# Designing a minibinder for a Cep192/Spd-2-like domain

The target is a Cep192/Spd-2-like domain-containing protein from an Acidobacteriota bacterium.

Target sequence: MRTGTVTLNDNAPNTPQRISLSGSGVSTSTTGPAVSLSPSSLSFGNQAVRTTSAVHFVTLTNTGHATLTFSGSFLISGDFAFGGLGTCGSSVAAGGTCGSSVAVGASCTISVKFTPTATGARTGVVTLNDNAPNTPQKITLSGAGT

Starting binder: SERLQLKLPNGKIINIIATEEDGKITLKIDRPEGVSDEEIARVAVKAILQEFPDISEDDITIEIN

Modelled complex:
């Protein structure tokens, strides 16, 4: 396959920042899904360089009033990778263009492992894309290579 | 450079190494089995633009091994 240059719009600073909806939703019932992460960050502590940590999990719960659907790929950055045991966004969501769905009140897990490539502090982020008003959700990741 | 991994809705994993130089971004991708090169490029560009919306598509180059 050949490499190519792709064209996209504009590097303007008006990027879609995380817009907190917490203030706007206090007095108004929403009928949509809502994502709750527990925890919203993972610390892997010290890990020997070029070795892989135990898997750490984040539980995602749909705390809203409608089915949560994962609308695209999950992204993870840095020296972190999905651990293969998570249930959110699995192929079990079968047949659609979206990943798995989470019923109201139900939960799934996101698994992460850490393989540092250098000594010192390492950081990363998981980005979850879904149909909740507070999408995308982010999980911050940290650890240190030794 | 930046290491990125995408988990597709069908569960397949795409590993990406993003390198930036002079405002240009090169995405180096190891071809996963069962995903066409067109699909790989499409999902990779979409993910990068969703994460870094200030990047111009003209500044992205994709290399699939």
């Amino acid at each position: 396959m050949r490499t190519g240059t792709v064209t996209l719009n504009d590097n303007a600073p008006n990027t879609p920042q995380r817009i907190s909806l917490s203030g706007s939703g206090v007095s108004t019932s929403t009928t949509g899904p809502a994502v709750s992460l527990s925890p919203s960050s993972l610390s892997f502590g010290n890990q020997a360089v070029r070795t892989t940590s135990a898997v750490h999990f984040v539980t995602l719960t749909n705390t809203g009033h409608a089915t949560l659907t994962f609308s695209g790929s999950f992204l993870i950055s840095g020296d972190f990778a999905f651990g293969g045991l998570g249930t959110c966004g699995s192929s079990v969501a079968a047949g659609g263009t979206c990943g798995s769905s989470v019923a109201v009140g139900a939960s799934c897990t996101i698994s992460v492992k850490f393989t540092p490539t250098a000594t010192g502090a390492r950081t990363g982020v998981v980005t979850l894309n879904d149909n909740a008003p507070n999408t995308p959700q982010k999980i911050t990741l940290s650890g240190a290579g030794t | 450079s930046e290491r990125l991994q995408l988990k597709l809705p069908n569960g397949k994993i795409i590993n990406i190494i993003a390198t930036e130089e002079d405002g240009k971004i090169t995405l180096k991708i190891d071809r996963p089995e069962g995903v066409s090169d067109e699909e790989i490029a499409r999902v990779a560009v979409k993910a990068i633009l969703q994460e870094f919306p200030d990047i111009s598509e003209d500044d992205i180059t994709i290399e699939i091994n």

Every structure and every effect on binding described here is computed, not measured.

## 1. Q5N

Q5N is expected to hurt. On the binder's first strand, Q5 pairs its backbone with target I76, rests against I76 and A81, and hydrogen-bonds to the backbone of F82. Asparagine is one methylene shorter and may not reach as far, though the variant has no reliable pose to confirm this. The starting design remains the baseline.

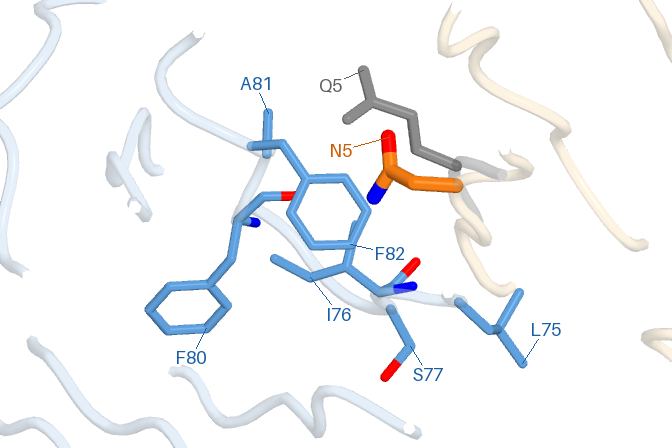
Q5N overlaid on the earlier pose near target I76, A81 and F82, with the old side chain gray, the new one orange and target residues blue. In every panel, a dashed line is a polar contact in that particular model; only those that persist from model to model count as bonds in the text.

## 2. K7L

With K7L, the binder is predicted to bind far more tightly. Further along the same strand, K7 forms a backbone hydrogen bond with target F74 and leans on F82. Leucine keeps both interactions and, as the binder shifts, also packs against F74. A branched hydrocarbon probably suits these aromatic residues better than a flexible, charged chain. This becomes the baseline.

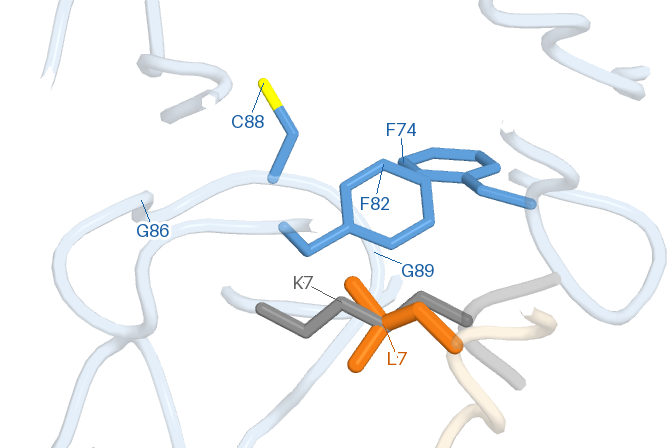
K7L beside target F74 and F82.

## 3. L4K

L4K is computed to be highly unfavorable. Binder L4 lies against target L75 and S77, and the lysine variant finds no dependable placement. A charge likely sits poorly against the nonpolar L75. The baseline keeps L4.

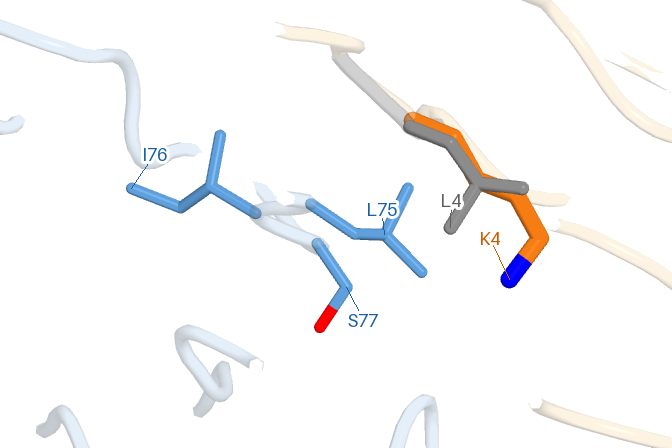
L4K overlaid on the earlier pose, with target L75, I76 and S77.

## 4. L7F

L7F is expected to hurt badly. Phenylalanine retains leucine's backbone bond to target F74 and its packing against F74 and F82, and adds contact with S90 in a shifted pose. The contacts alone do not explain the loss, but the larger, rigid ring may fit this space poorly. L7 stays.

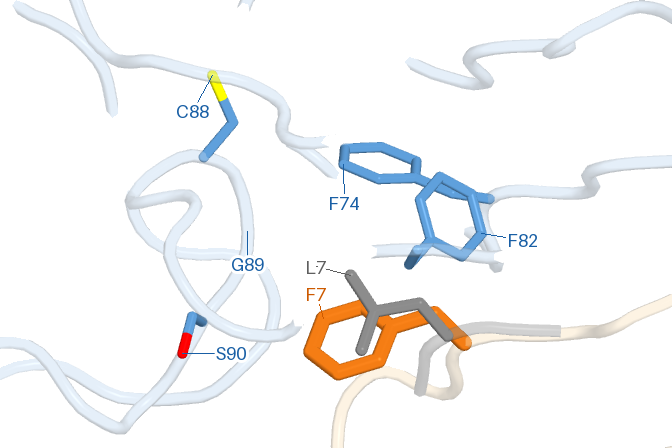
L7F among target F74, F82 and S90.

## 5. E20F/E51V

This candidate, E20F/E51V, is predicted to bind more weakly. Binder position 20, on the second strand, makes no lasting target contact with either side chain. E51, on the binder's helix, packs against target L75, hydrogen-bonds to T127 and forms a salt bridge with K138. Valine keeps only the packing. The lost polar interactions are the likelier cause, although the mutations are not separated. Neither is kept.

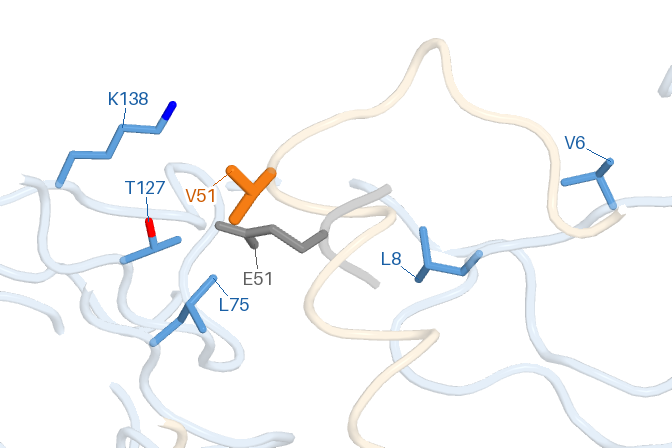
E51V near target L75, T127 and K138.

## 6. Q5N/P9R

Together, Q5N/P9R are computed to be strongly unfavorable. In the baseline, P9 sits in the loop after the first strand, touching target G72 and bonding through its backbone to S90 and S91. The variant has no trustworthy pose. Arginine might loosen the loop, but Q5N is already expected to hurt alone, so the share due to P9R is unclear. Both are dropped.

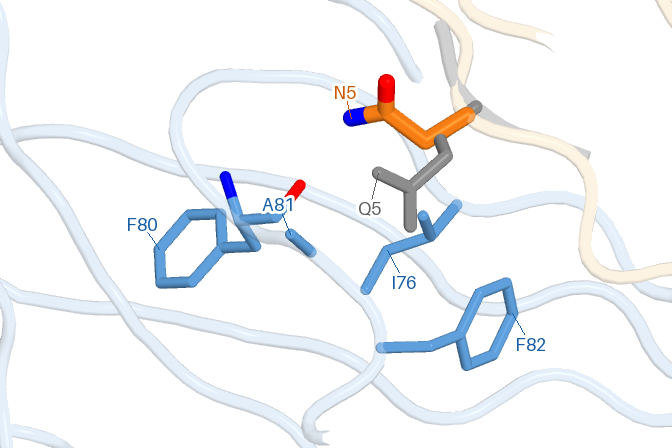
Q5N overlaid on the earlier pose, with target I76, A81 and F82.

## 7. Q5F

Q5F is predicted to make binding much weaker, and the model cannot place the variant with confidence. Phenylalanine is bulky and has no amide to offer the backbone of target F82. Taken with Q5N, this suggests that the position needs both glutamine's reach and its polar tip. Q5 stays.

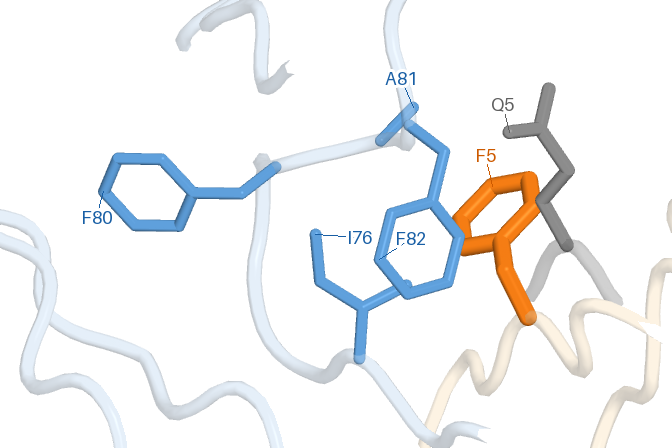
Q5F near target I76, A81 and F82.

## 8. L4Y

L4Y is expected to help. Tyrosine touches the same target residues as leucine, L75 and S77, while the pose shifts and binder Q50 comes to rest on target N129. The broad ring may cover this surface better without bringing the charge of lysine, or the gain may come from the repositioning. This candidate is the new baseline.

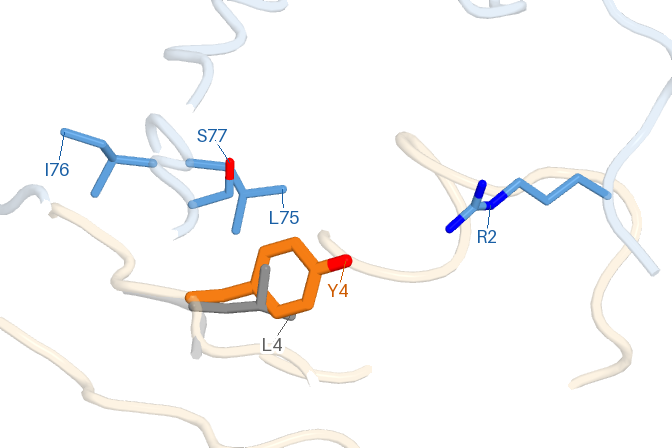
L4Y alongside target L75, I76 and S77.

## 9. R3K

For R3K, predicted binding is about unchanged. On the first strand, both residues pair with the backbone of target G78 and form a salt bridge with D79. Lysine avoids arginine's close approach to the like-charged target R122, but the pose shifts and binder Q5 loses packing against F82. These effects may cancel. The baseline retains R3.

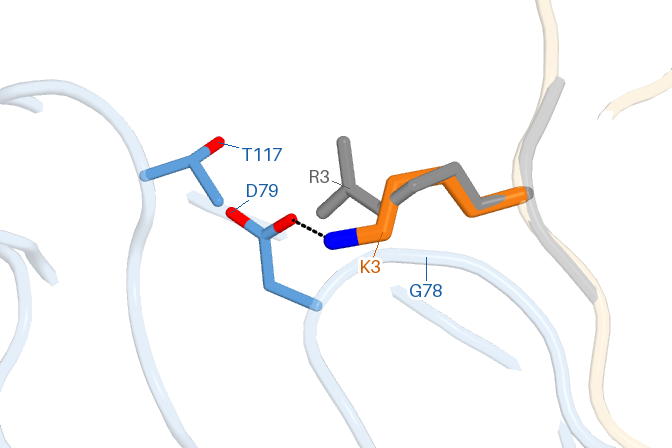
R3K near target G78, D79 and T117.

## 10. N15D/Q50I

N15D/Q50I is computed to be unfavorable. Binder position 15, on the second strand, has no persistent target contact before or after. On the helix, isoleucine preserves Q50's contact with target N129 and adds P136 as the pose moves. That extra packing does not explain the decline, and either mutation could be responsible. The baseline stands.

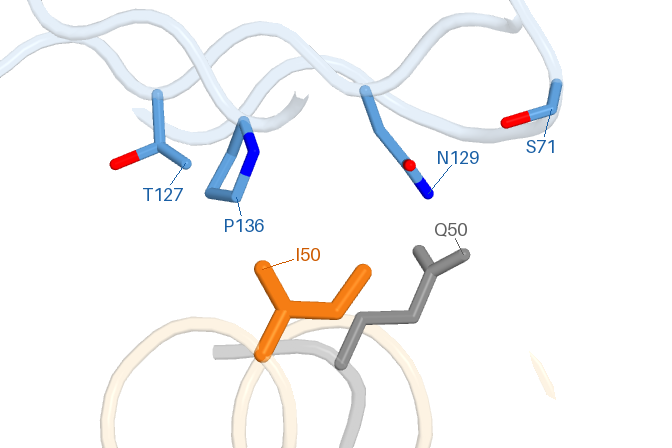
Q50I near target N129 and P136.

## 11. E2M/P32V

The E2M/P32V candidate is predicted to bind more tightly. Neither binder position, 2 on the first strand or 32 in a loop, holds a steady target contact before or after, and Q50 actually loses its packing against target N129. The contacts leave the gain unexplained. An indirect effect on the binder's conformation is possible, but neither mutation can be credited alone. Both enter the baseline.

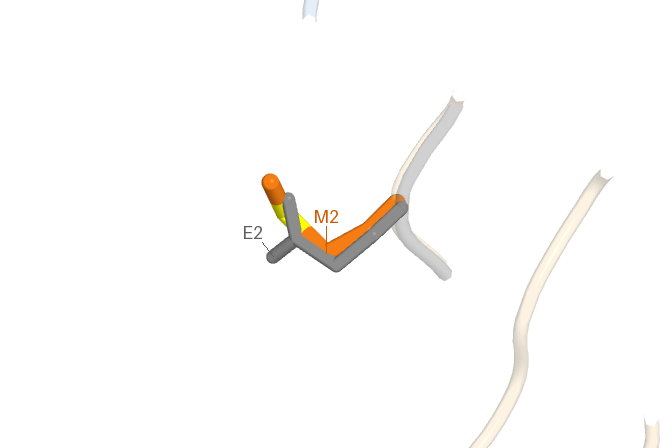
E2M, with no target residue close enough to be drawn.

## 12. L6W

L6W is expected to hurt considerably. Binder L6, on the first strand, packs against target S73 and L75. Tryptophan keeps these contacts and adds a hydrogen bond to S73, but the salt bridge between binder E51 and target K138 disappears. The large indole may disturb how strand and helix sit together on the target. L6 is retained.

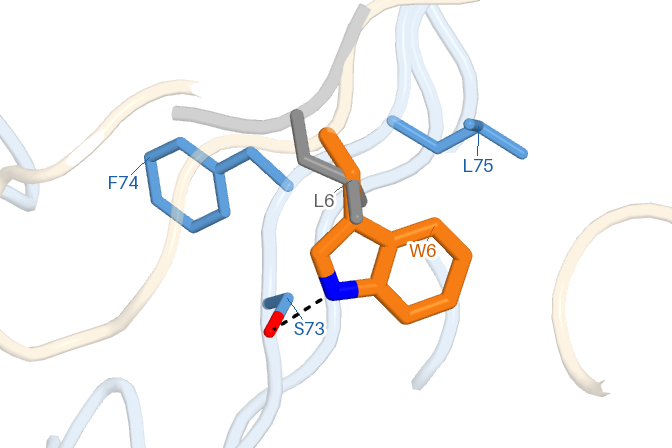
L6W beside target S73, F74 and L75.

## 13. R3K/Q50I

Weaker binding is predicted for R3K/Q50I. Lysine keeps the interactions with target G78 and D79 but lacks the hydrogen bond that R3 makes to T117 in this baseline. Isoleucine packs against target N129 and P136, where Q50 only grazes N129. Since R3K was neutral earlier and both Q50I candidates fare worse, suspicion falls on isoleucine, perhaps a poor partner for the polar N129. Neither mutation is adopted.

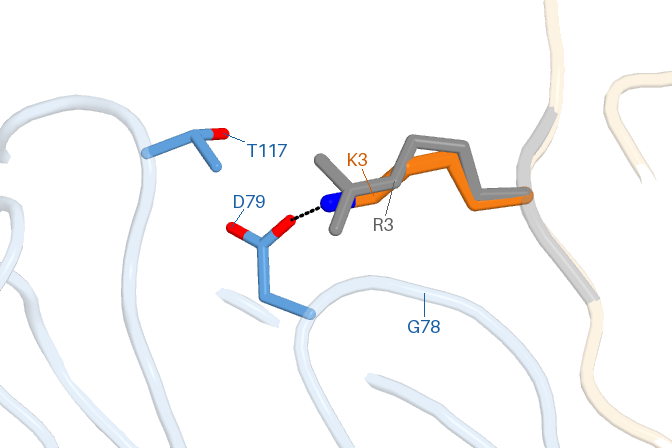
R3K near target G78, D79 and T117, with the old binder overlaid on the new pose.

## 14. Y4K/I13V

Y4K/I13V is computed to be very unfavorable, with no reliable pose. It replaces the ring lying on target L75 and S77 and shortens binder I13, a second-strand residue that just brushes target F82. The result echoes L4K, so lysine is the probable cause, though I13V may contribute. The baseline is unchanged.

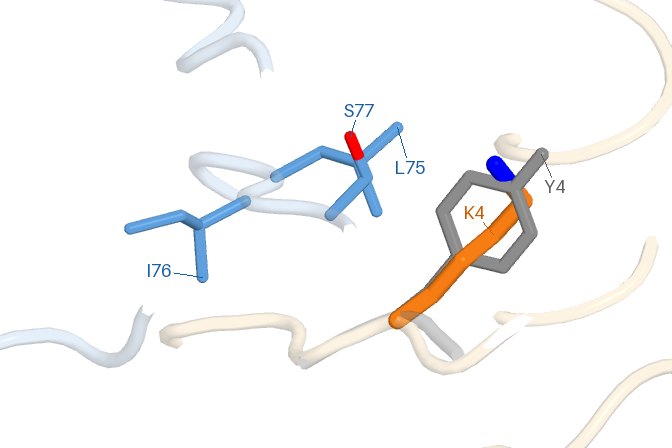
Y4K near target L75, I76 and S77.

## 15. R3K

On the current baseline, R3K alone is expected to make little difference. The backbone pairing with target G78 and the salt bridge to D79 survive, and the hydrogen bond to T117 appears dispensable. This strengthens the case against Q50I in candidate 13. R3 stays.

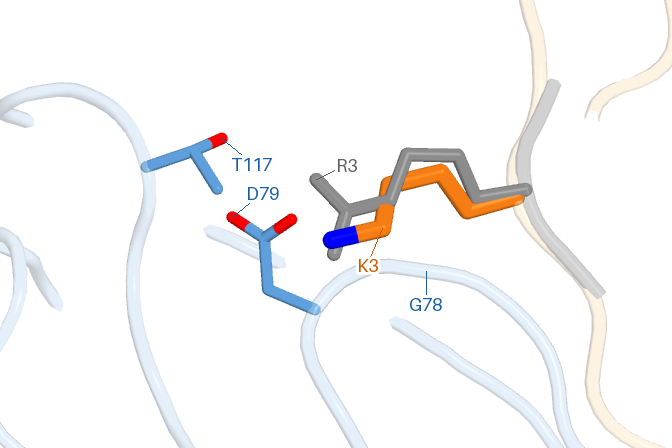
R3K with target G78, D79 and T117.

## 16. L7E

With L7E, the binder is predicted to bind far more weakly. Glutamate keeps the backbone bond to target F74 and the contact with F82, but gives up packing against F74. This is the pattern of the original lysine, suggesting that either charge suits these aromatic residues poorly. Leucine remains.

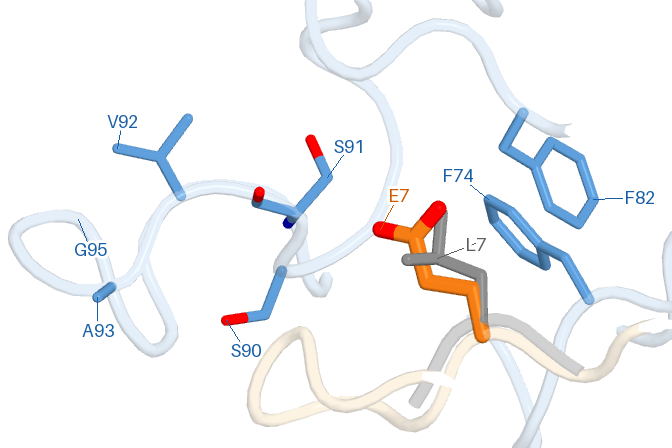
L7E beside target F74 and F82.

## 17. A47L/E51D

A47L/E51D is expected to hurt a great deal. Both positions lie on the binder's helix. A47 scarcely reaches target L75, whereas leucine packs against S73 and L75. Aspartate preserves E51's bonds to target T127 and K138 but loses its contact with L75, and the pose shifts. Crowding by leucine, aspartate's shorter reach, or both could be responsible. Neither is carried forward.

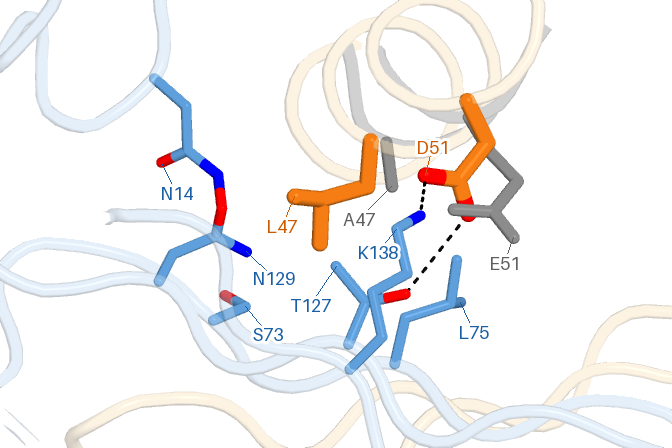
A47L/E51D near target S73, L75, T127 and K138, with the old binder overlaid on the new pose.

## 18. L7P

L7P is computed to be severely unfavorable, and no convincing pose emerges. Proline lacks a backbone NH and distorts strands, so it probably disrupts the pairing with target F74 as well as leucine's packing against F74 and F82. The baseline keeps L7.

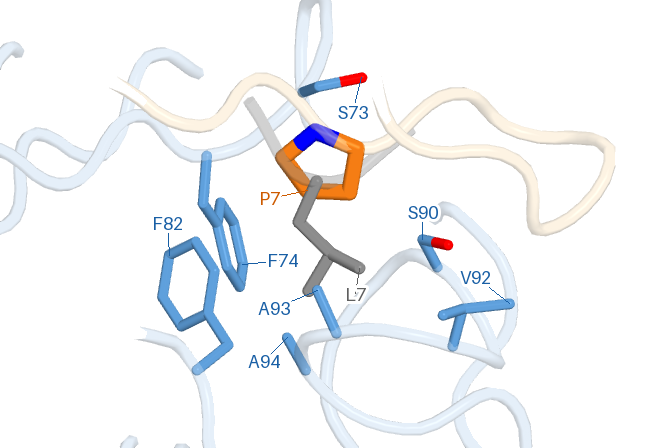
L7P near target F74 and F82.

## 19. L8Q

L8Q leaves predicted binding essentially the same. Binder L8, on the first strand, only skims target S73, while glutamine hydrogen-bonds to it. Such a bond may gain little because it replaces bonds to water. The baseline keeps L8.

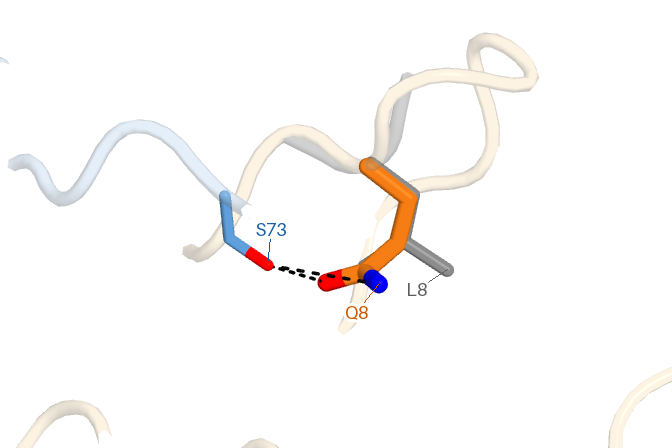
L8Q beside target S73.

## What the predictions favor

The best design is candidate 11, which carries E2M/L4Y/K7L/P32V. It has a confidently modelled interface and is predicted to bind far more tightly than the starting binder.

Final binder: SMRYQLLLPNGKIINIIATEEDGKITLKIDRVEGVSDEEIARVAVKAILQEFPDISEDDITIEIN

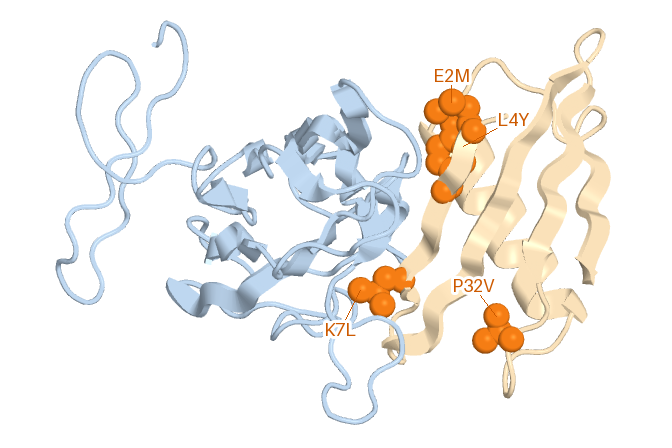
The final complex, with the target pale blue, the binder pale orange and the side chains that differ from the start as orange spheres.

The predictions favor a binder strand that pairs with the target's backbone at F74, I76 and G78, through binder positions 7, 5 and 3. Position 7 does best with leucine against target F74 and F82, and position 5 with glutamine reaching the backbone of F82. Position 4 prefers tyrosine over leucine against target L75 and S77, while position 6 suits leucine against S73 and L75. At position 3, either arginine or lysine can meet target D79. Beyond the strand, binder P9 rests on target G72, and glutamate at helix position 51 combines packing on L75 with polar bonds to T127 and K138.

The predictions argue against charge, proline or phenylalanine at binder position 7, lysine at 4, asparagine or phenylalanine at 5, and tryptophan at 6. Less certainly, because these were changed only in pairs, they discourage isoleucine at 50 and shorter side chains at 51. Extra bulk is worth having only where it fits, since an added contact often comes with weaker predicted binding.